A minibinder against a Hyphomicrobiales carrier domain

The surface covered by this binder was a short helix of the target, the loop leading into it, and a neighboring stretch where another helix ends in a loop. It mixed exposed hydrophobic side chains with serines and acidic residues. The target was a carrier domain-containing protein from Hyphomicrobiales, possibly just one domain of it, and the binder was a 78-residue helical miniprotein. All structures and binding effects described here were computed, and none were measured.

Target sequence: METFELLKSTIVEISDVDPSEIAPDSKLVDMNLVSLDYVSIQVAVKRKYGIQIDLGELEKQNLVTINDFANYISTLRQ

Starting binder sequence: SELGKRIQSMLQFLNPVVMDFVKKVDDPEEEMEKKLLPLLPKFVQNYKDDPDLVKFHNSQIDDIVRFVKRRKRKERAQ

Predicted complex (target, then binder):
Amino acid sequence: METFELLKSTIVEISDVDPSEIAPDSKLVDMNLVSLDYVSIQVAVKRKYGIQIDLGELEKQNLVTINDFANYISTLRQ
Amino acid sequence: SELGKRIQSMLQFLNPVVMDFVKKVDDPEEEMEKKLLPLLPKFVQNYKDDPDLVKFHNSQIDDIVRFVKRRKRKERAQ
């Protein structure tokens, strides 16, 4: 919930995606993010939660939806 | 993976270089690209002894150009 909202606000800030197109079941591939965009997300997560996402491990997770990404981040916070 | 960690490090160093370019360059998008492209070979020289990173960087050039243009458009829209 909180983590999803962070991801949504970050994606809106860094991309051309309309906020109305961003829901928990929206697919990450449809956000048209490039590798440098994931650095921006990494920074936002570190700033908010104090954890640094490992981008190499992120790729291995085969995340499909934004909610999948939010859940993954939540597992790192525990 | 070790390659994933090296890619992450490269992206983390590249992101602020690219964002500094976005902030400082006030040209139209097509002229921004002409100024950006010569800088990318200089950046990759930092990794010249790592052929996997050179290959990855070269695969990302179009994405980096797209990233720069998008970030400049969003800056100008504010």

In the starting model, the binder's first helix lay against target Ser35, Leu36, Val39, Gln42 and Leu55. Its third helix crossed target Val34 through Ser40 and reached the stretch from Val12 to Asp16. Each variant made one swap in the current lead, initially the starting design, and was compared with it.

Arg70His, in the binder's third helix, had a strongly negative predicted effect. The arginine had formed a salt bridge with target Asp37, hydrogen-bonded to the backbone of Ile14 and rested against Ser15 and Asp16. With histidine, no reliable bound arrangement emerged. A shorter, mostly uncharged side chain probably could not span these sites or offset their negative charge.

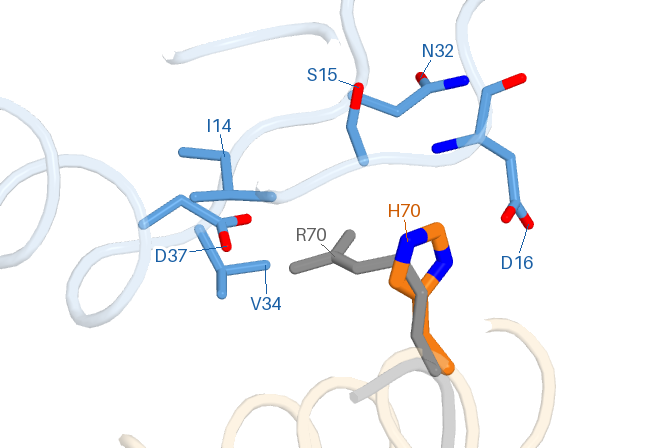
Arg70His near target Ile14, Ser15, Asp16 and Asp37, with the old side chain in gray, the new one in orange and target residues in blue. Throughout, dashed lines are the polar contacts of just the one model drawn; the text follows the consensus of the predictions, so the two can differ.

Leu11Val, in the first helix, was computed to be highly unfavorable. The leucine had packed against target Ser35 and Leu36, whereas the variant could not be placed with confidence. Valine is also hydrophobic, but it is shorter and less suited to a helix, so reach and shape seemed to matter here.

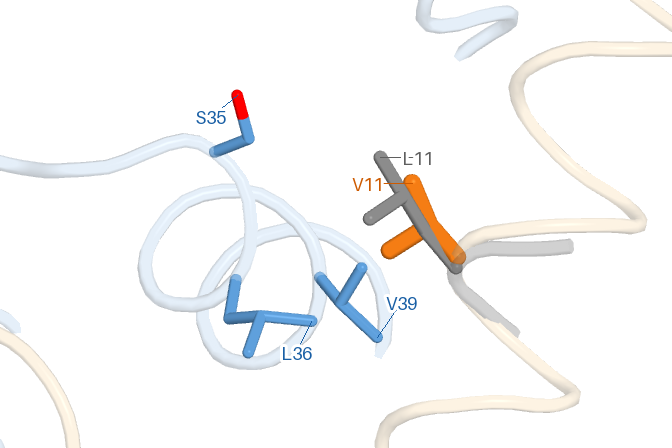
Leu11Val beside target Ser35, Leu36 and Val39.

One turn along that helix, Asn15Gly gave a much poorer predicted binder. The asparagine had leaned on target Val39, and its removal left the binding geometry uncertain. Glycine offers no side chain for packing and makes a helix more flexible, either of which could have contributed.

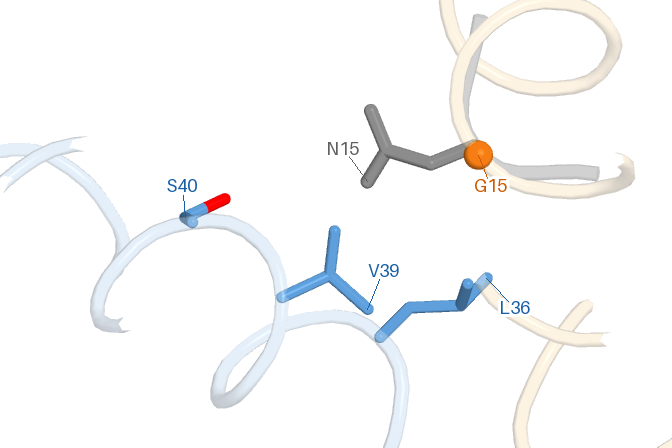
Asn15Gly with target Leu36, Val39 and Ser40.

Phe67Asn was predicted to be severely deleterious. From the third helix, the phenylalanine ring had covered target Val34, Leu36 and Asp37. The asparagine variant yielded no dependable complex, plausibly because a small polar amide could not replace a broad nonpolar surface over the valine and leucine.

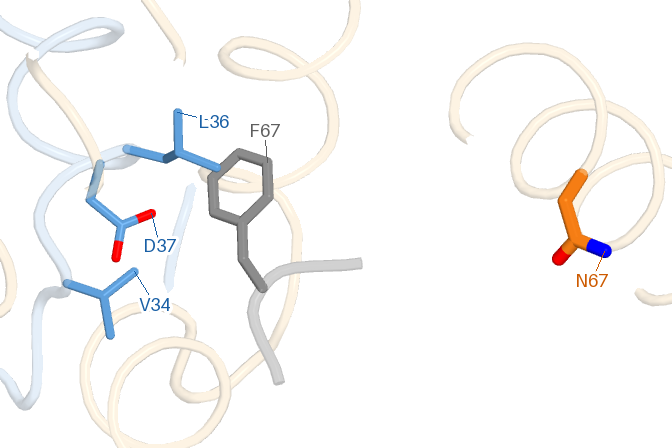
Phe67Asn laid onto the earlier design's pose, by target Val34, Leu36 and Asp37.

Lys5Arg was predicted to be neutral, and the lead stayed as it was. The lysine, near the start of the first helix, had only grazed target Asp54, and the arginine made no persistent contact. Exchanging one positive residue for another at the rim apparently changed little.

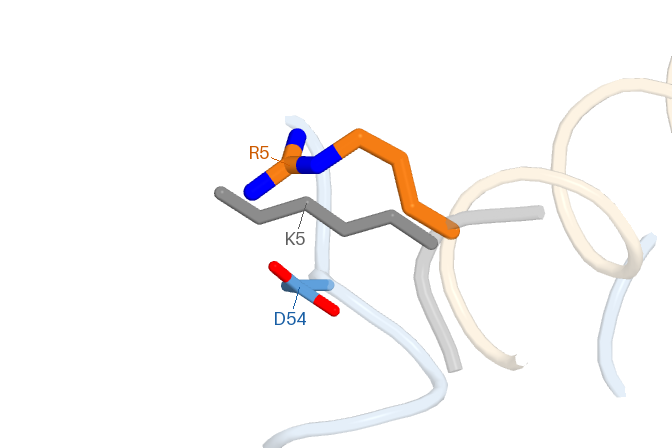
Lys5Arg and target Asp54.

For Arg70Ser, the predicted effect was sharply negative. The model no longer settled on a trustworthy complex. Serine can form hydrogen bonds, but it is uncharged and presumably too short to reach target Asp37 and the Ile14 backbone as arginine had.

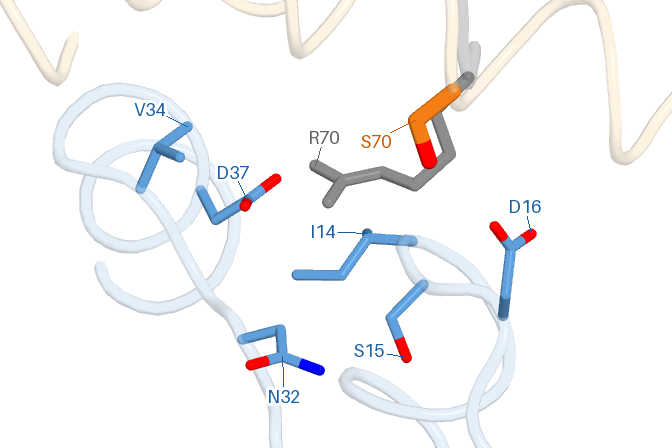
Arg70Ser superimposed on the earlier design's pose, near target Ile14, Ser15, Asp16 and Asp37.

Asp63Phe produced a far poorer predicted binder. The aspartate, in the third helix, had sat against target Val34, and the variant had no convincing placement. A hydrophobic ring might seem a natural partner for valine, but it may have been too bulky there. The swap also removed a possible charge pairing with arginines along the binder's own helix.

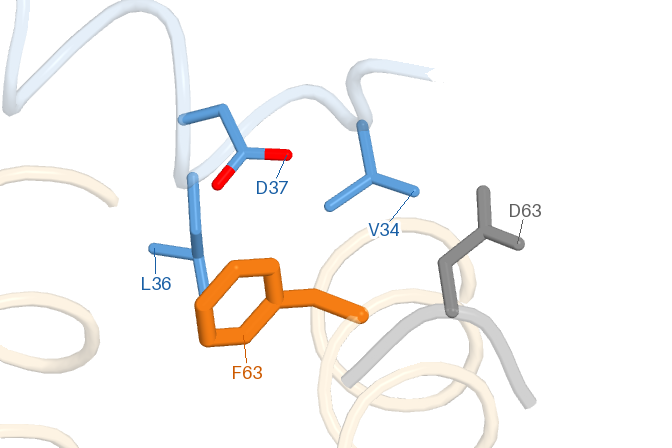
Asp63Phe placed on the earlier design's pose, with target Val34, Leu36 and Asp37.

Arg71Tyr was computed to be very unfavorable. In the starting design this third-helix arginine hydrogen-bonded to target Ser40, while the tyrosine variant gave no well-defined complex. Tyrosine can also donate a hydrogen bond, but it lacks the flexibility and positive charge that likely suited this acidic neighborhood.

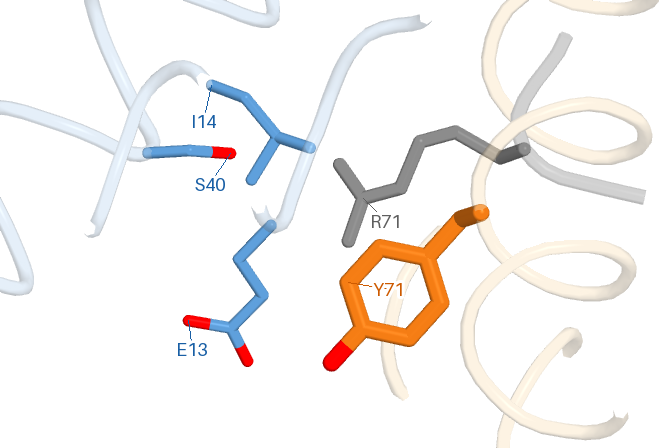
Arg71Tyr near target Glu13, Ile14 and Ser40.

The predicted effect of Leu11Lys was strongly negative. In place of leucine's packing on target Ser35 and Leu36, no credible bound position was found. Lysine has ample length but would bring a charge into a largely nonpolar contact. Taken with the valine result, this suggested a need for both leucine's reach and its hydrophobicity.

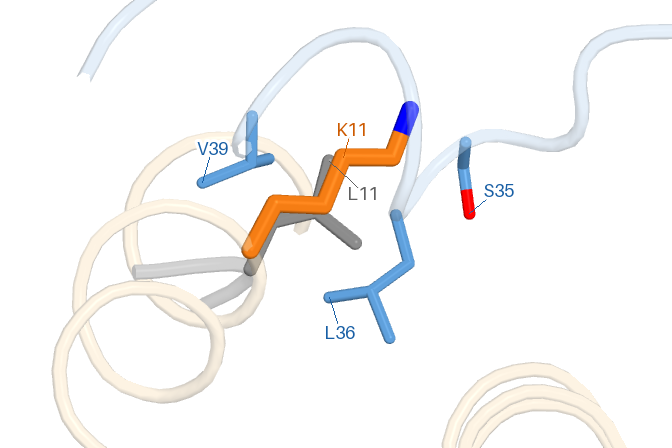
Leu11Lys alongside target Ser35, Leu36 and Val39.

Ile7Lys was predicted to be beneficial, and this variant became the current lead. Neither residue at this first-helix position touched the target consistently, so direct contacts did not explain the gain. Lysine may have offered longer-range attraction to the acidic target, which has Glu59 in the vicinity, or suited an exposed helical site better than isoleucine.

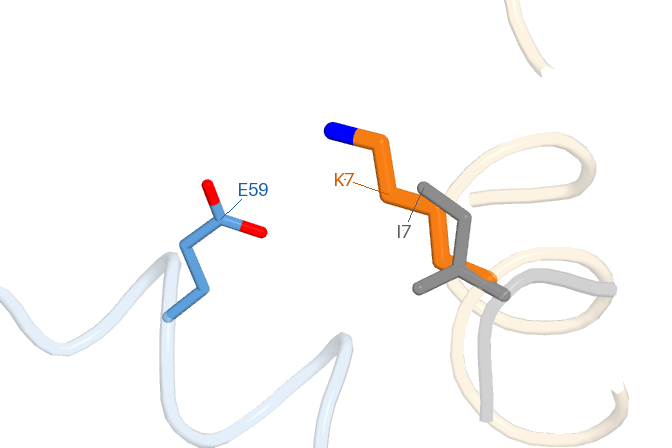
Ile7Lys and target Glu59.

Phe56Lys, made with Lys7 now in place, was computed to be highly unfavorable. The phenylalanine, in the third helix, had merely brushed target Ser35, yet the variant could not be positioned reliably. So light a contact hardly accounted for the loss. The ring may instead have supported the binder's own fold, or the added charge may have been poorly tolerated there.

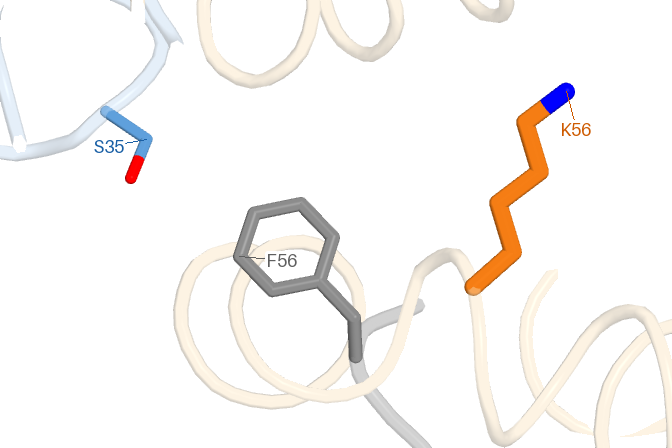
Phe56Lys overlaid on the earlier design's pose, next to target Ser35.

Arg70Gly was a much poorer predicted binder than the current lead. No side chain remained to engage target Asp37 or the Ile14 to Asp16 stretch, and the complex was again unresolved. The similar results for histidine, serine and glycine pointed to arginine's combination of length, charge and hydrogen bonding.

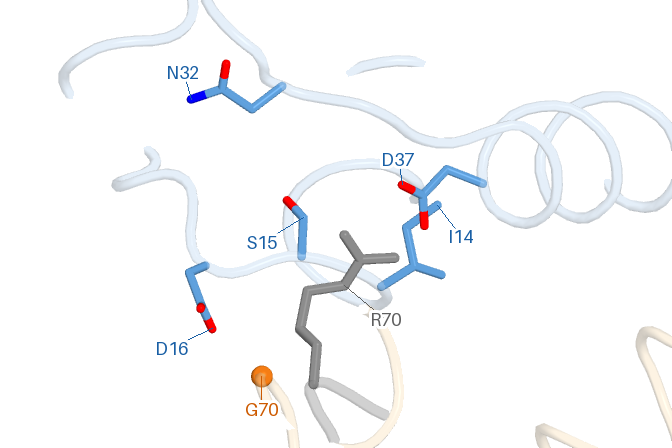
Arg70Gly with target Ile14, Ser15, Asp16, Asn32 and Asp37.

Phe67His was predicted to be strongly deleterious. Histidine still packed against target Leu36 and formed a hydrogen bond to Asp37, but it lost phenylalanine's contact with Val34. Elsewhere, binder Asn15 gained a hydrogen bond to target Ser40 and binder Arg71 gained one to the Glu13 backbone, while binder Lys74 stopped packing on target Ser15. The new hydrogen bonds apparently did not compensate. As with asparagine, the likely cost was a smaller, more polar side chain over a hydrophobic patch.

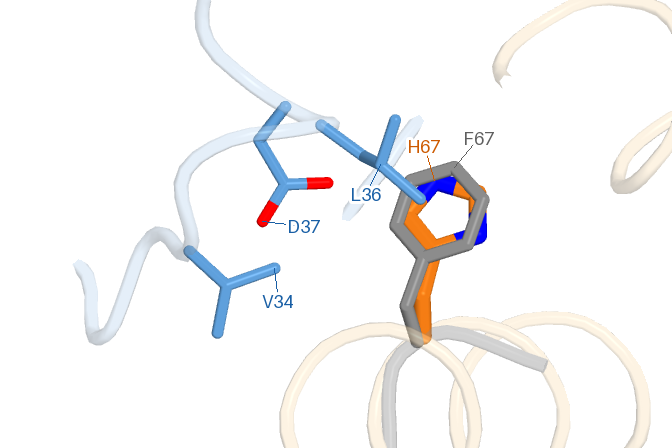
Phe67His against target Val34, Leu36 and Asp37.

Arg73Met had a large negative predicted effect. The arginine, late in the third helix, had formed a salt bridge with target Asp16, whereas methionine made no lasting contact. Binder Arg70 also lost its packing on target Asp16, and binder Lys74 its packing on Ser15. The salt bridge may therefore have held this whole end of the helix against the loop, which an uncharged side chain could not do.

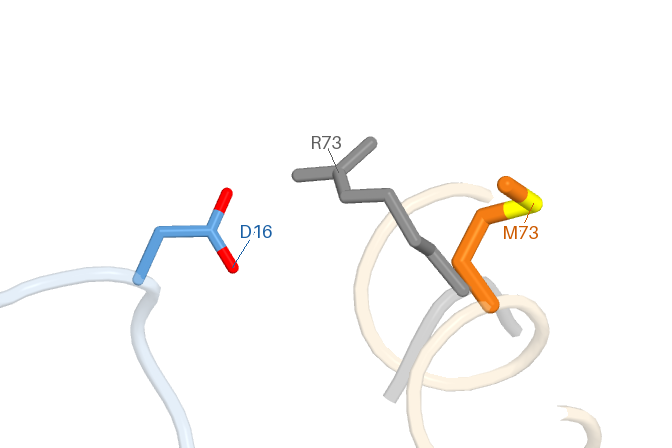
Arg73Met and target Asp16.

Lys7Pro was computed to be very unfavorable. The lysine had no regular target contact to lose, but the proline variant lacked a reliable bound arrangement. Proline cannot donate the backbone hydrogen bond a helix needs, so it probably distorted the segment presenting binder Gln8, Leu11 and Gln12.

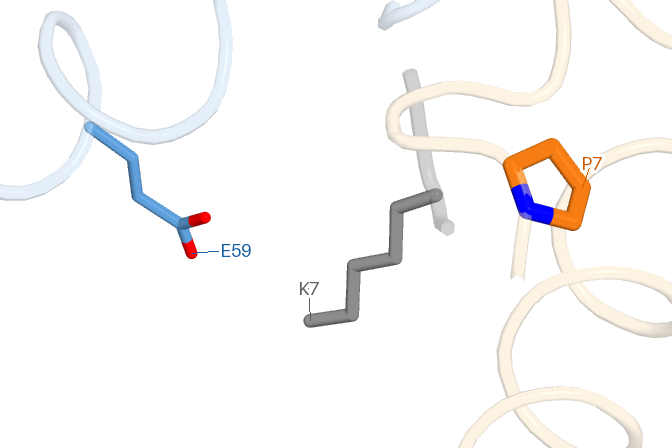
Lys7Pro laid onto the earlier design's pose, with target Glu59.

Arg71Val gave a far poorer predicted binder. In the current lead the arginine packed against target Ile14, while valine held no consistent contact. In the first helix, binder Asn15 also lost a hydrogen bond to the backbone of target Leu36, and binder Val18 lost its packing on that residue. Together with the tyrosine result, this suggested that a long, flexible, positive side chain here helped seat the binder.

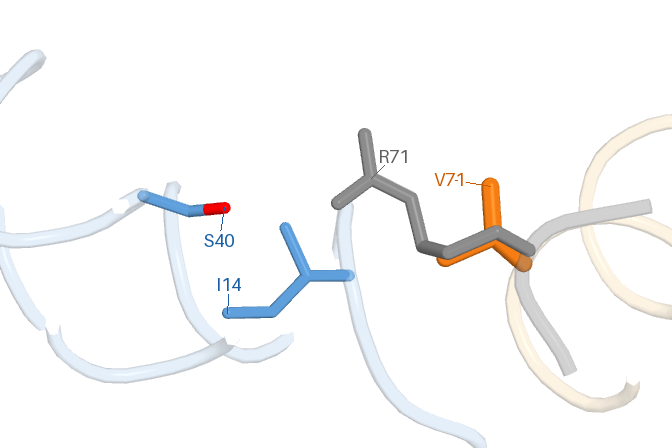
Arg71Val near target Ile14 and Ser40.

The predicted effect of Gln60Glu was positive, and the variant became the current lead. The third-helix glutamate kept glutamine's hydrogen bond to target Ser35, and binder Ile64 regained the packing on target Leu36 seen in the starting model. A carboxylate of nearly the same size may have accepted the serine's hydrogen bond more strongly and settled the helix more closely.

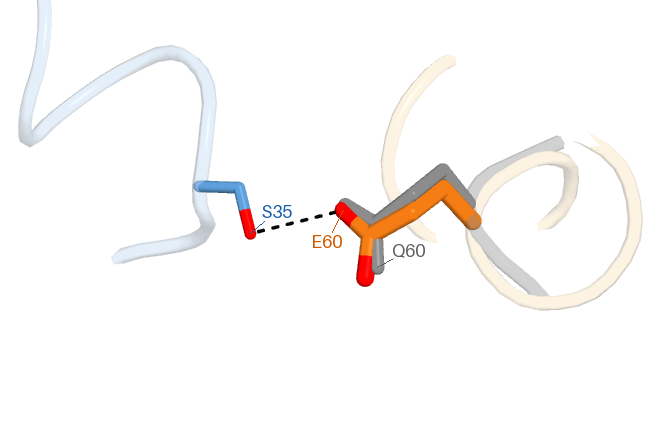
Gln60Glu beside target Ser35.

The best design overall carried Ile7Lys and Gln60Glu. It was a far better predicted binder than the starting design, and its interface was modelled with confidence.

Final binder sequence: SELGKRKQSMLQFLNPVVMDFVKKVDDPEEEMEKKLLPLLPKFVQNYKDDPDLVKFHNSEIDDIVRFVKRRKRKERAQ

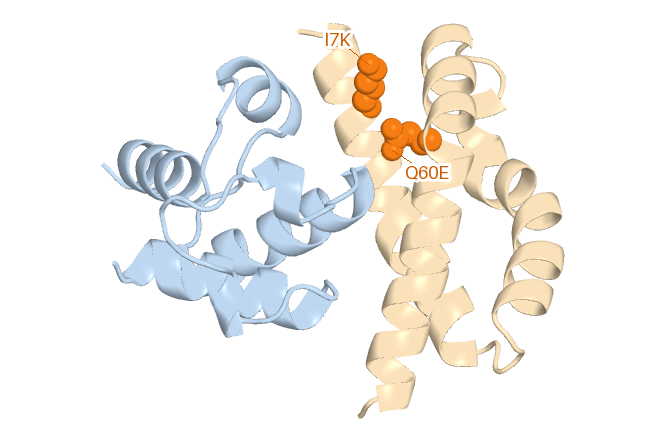
The whole final complex, with the target in pale blue, the binder in pale orange and the side chains changed by Ile7Lys and Gln60Glu as orange spheres.

For this target, the predictions favored a nonpolar center around its Leu36, flanked by well-placed polar and charged residues. That meant leucine at binder position 11 and phenylalanine at 67, the latter also covering target Val34. They favored arginine at binder position 70 for target Asp37 and the Ile14 and Asn32 backbones, at 73 for Asp16, and at 71 beside Ile14. They also favored glutamate at 60 facing target Ser35, lysine at the peripheral position 7, and keeping Asn15, Phe56 and Asp63. Other modelled contacts were never tested by a swap: binder Val18 and Ile64 on target Leu36, Gln8 and Gln12 on target Gln42, Gln8 on target Leu55, and Lys74 on the backbone of target Val12 and Ser15.

The predictions argued against smaller or more polar residues at binder positions 11 and 67, shortening or neutralizing the interface arginines, a bulky ring at 63, lysine at 56, and proline or glycine where they were tried within the helices. They also counselled against a blanket charge rule, since the preferred charge on this acidic target depended on the position.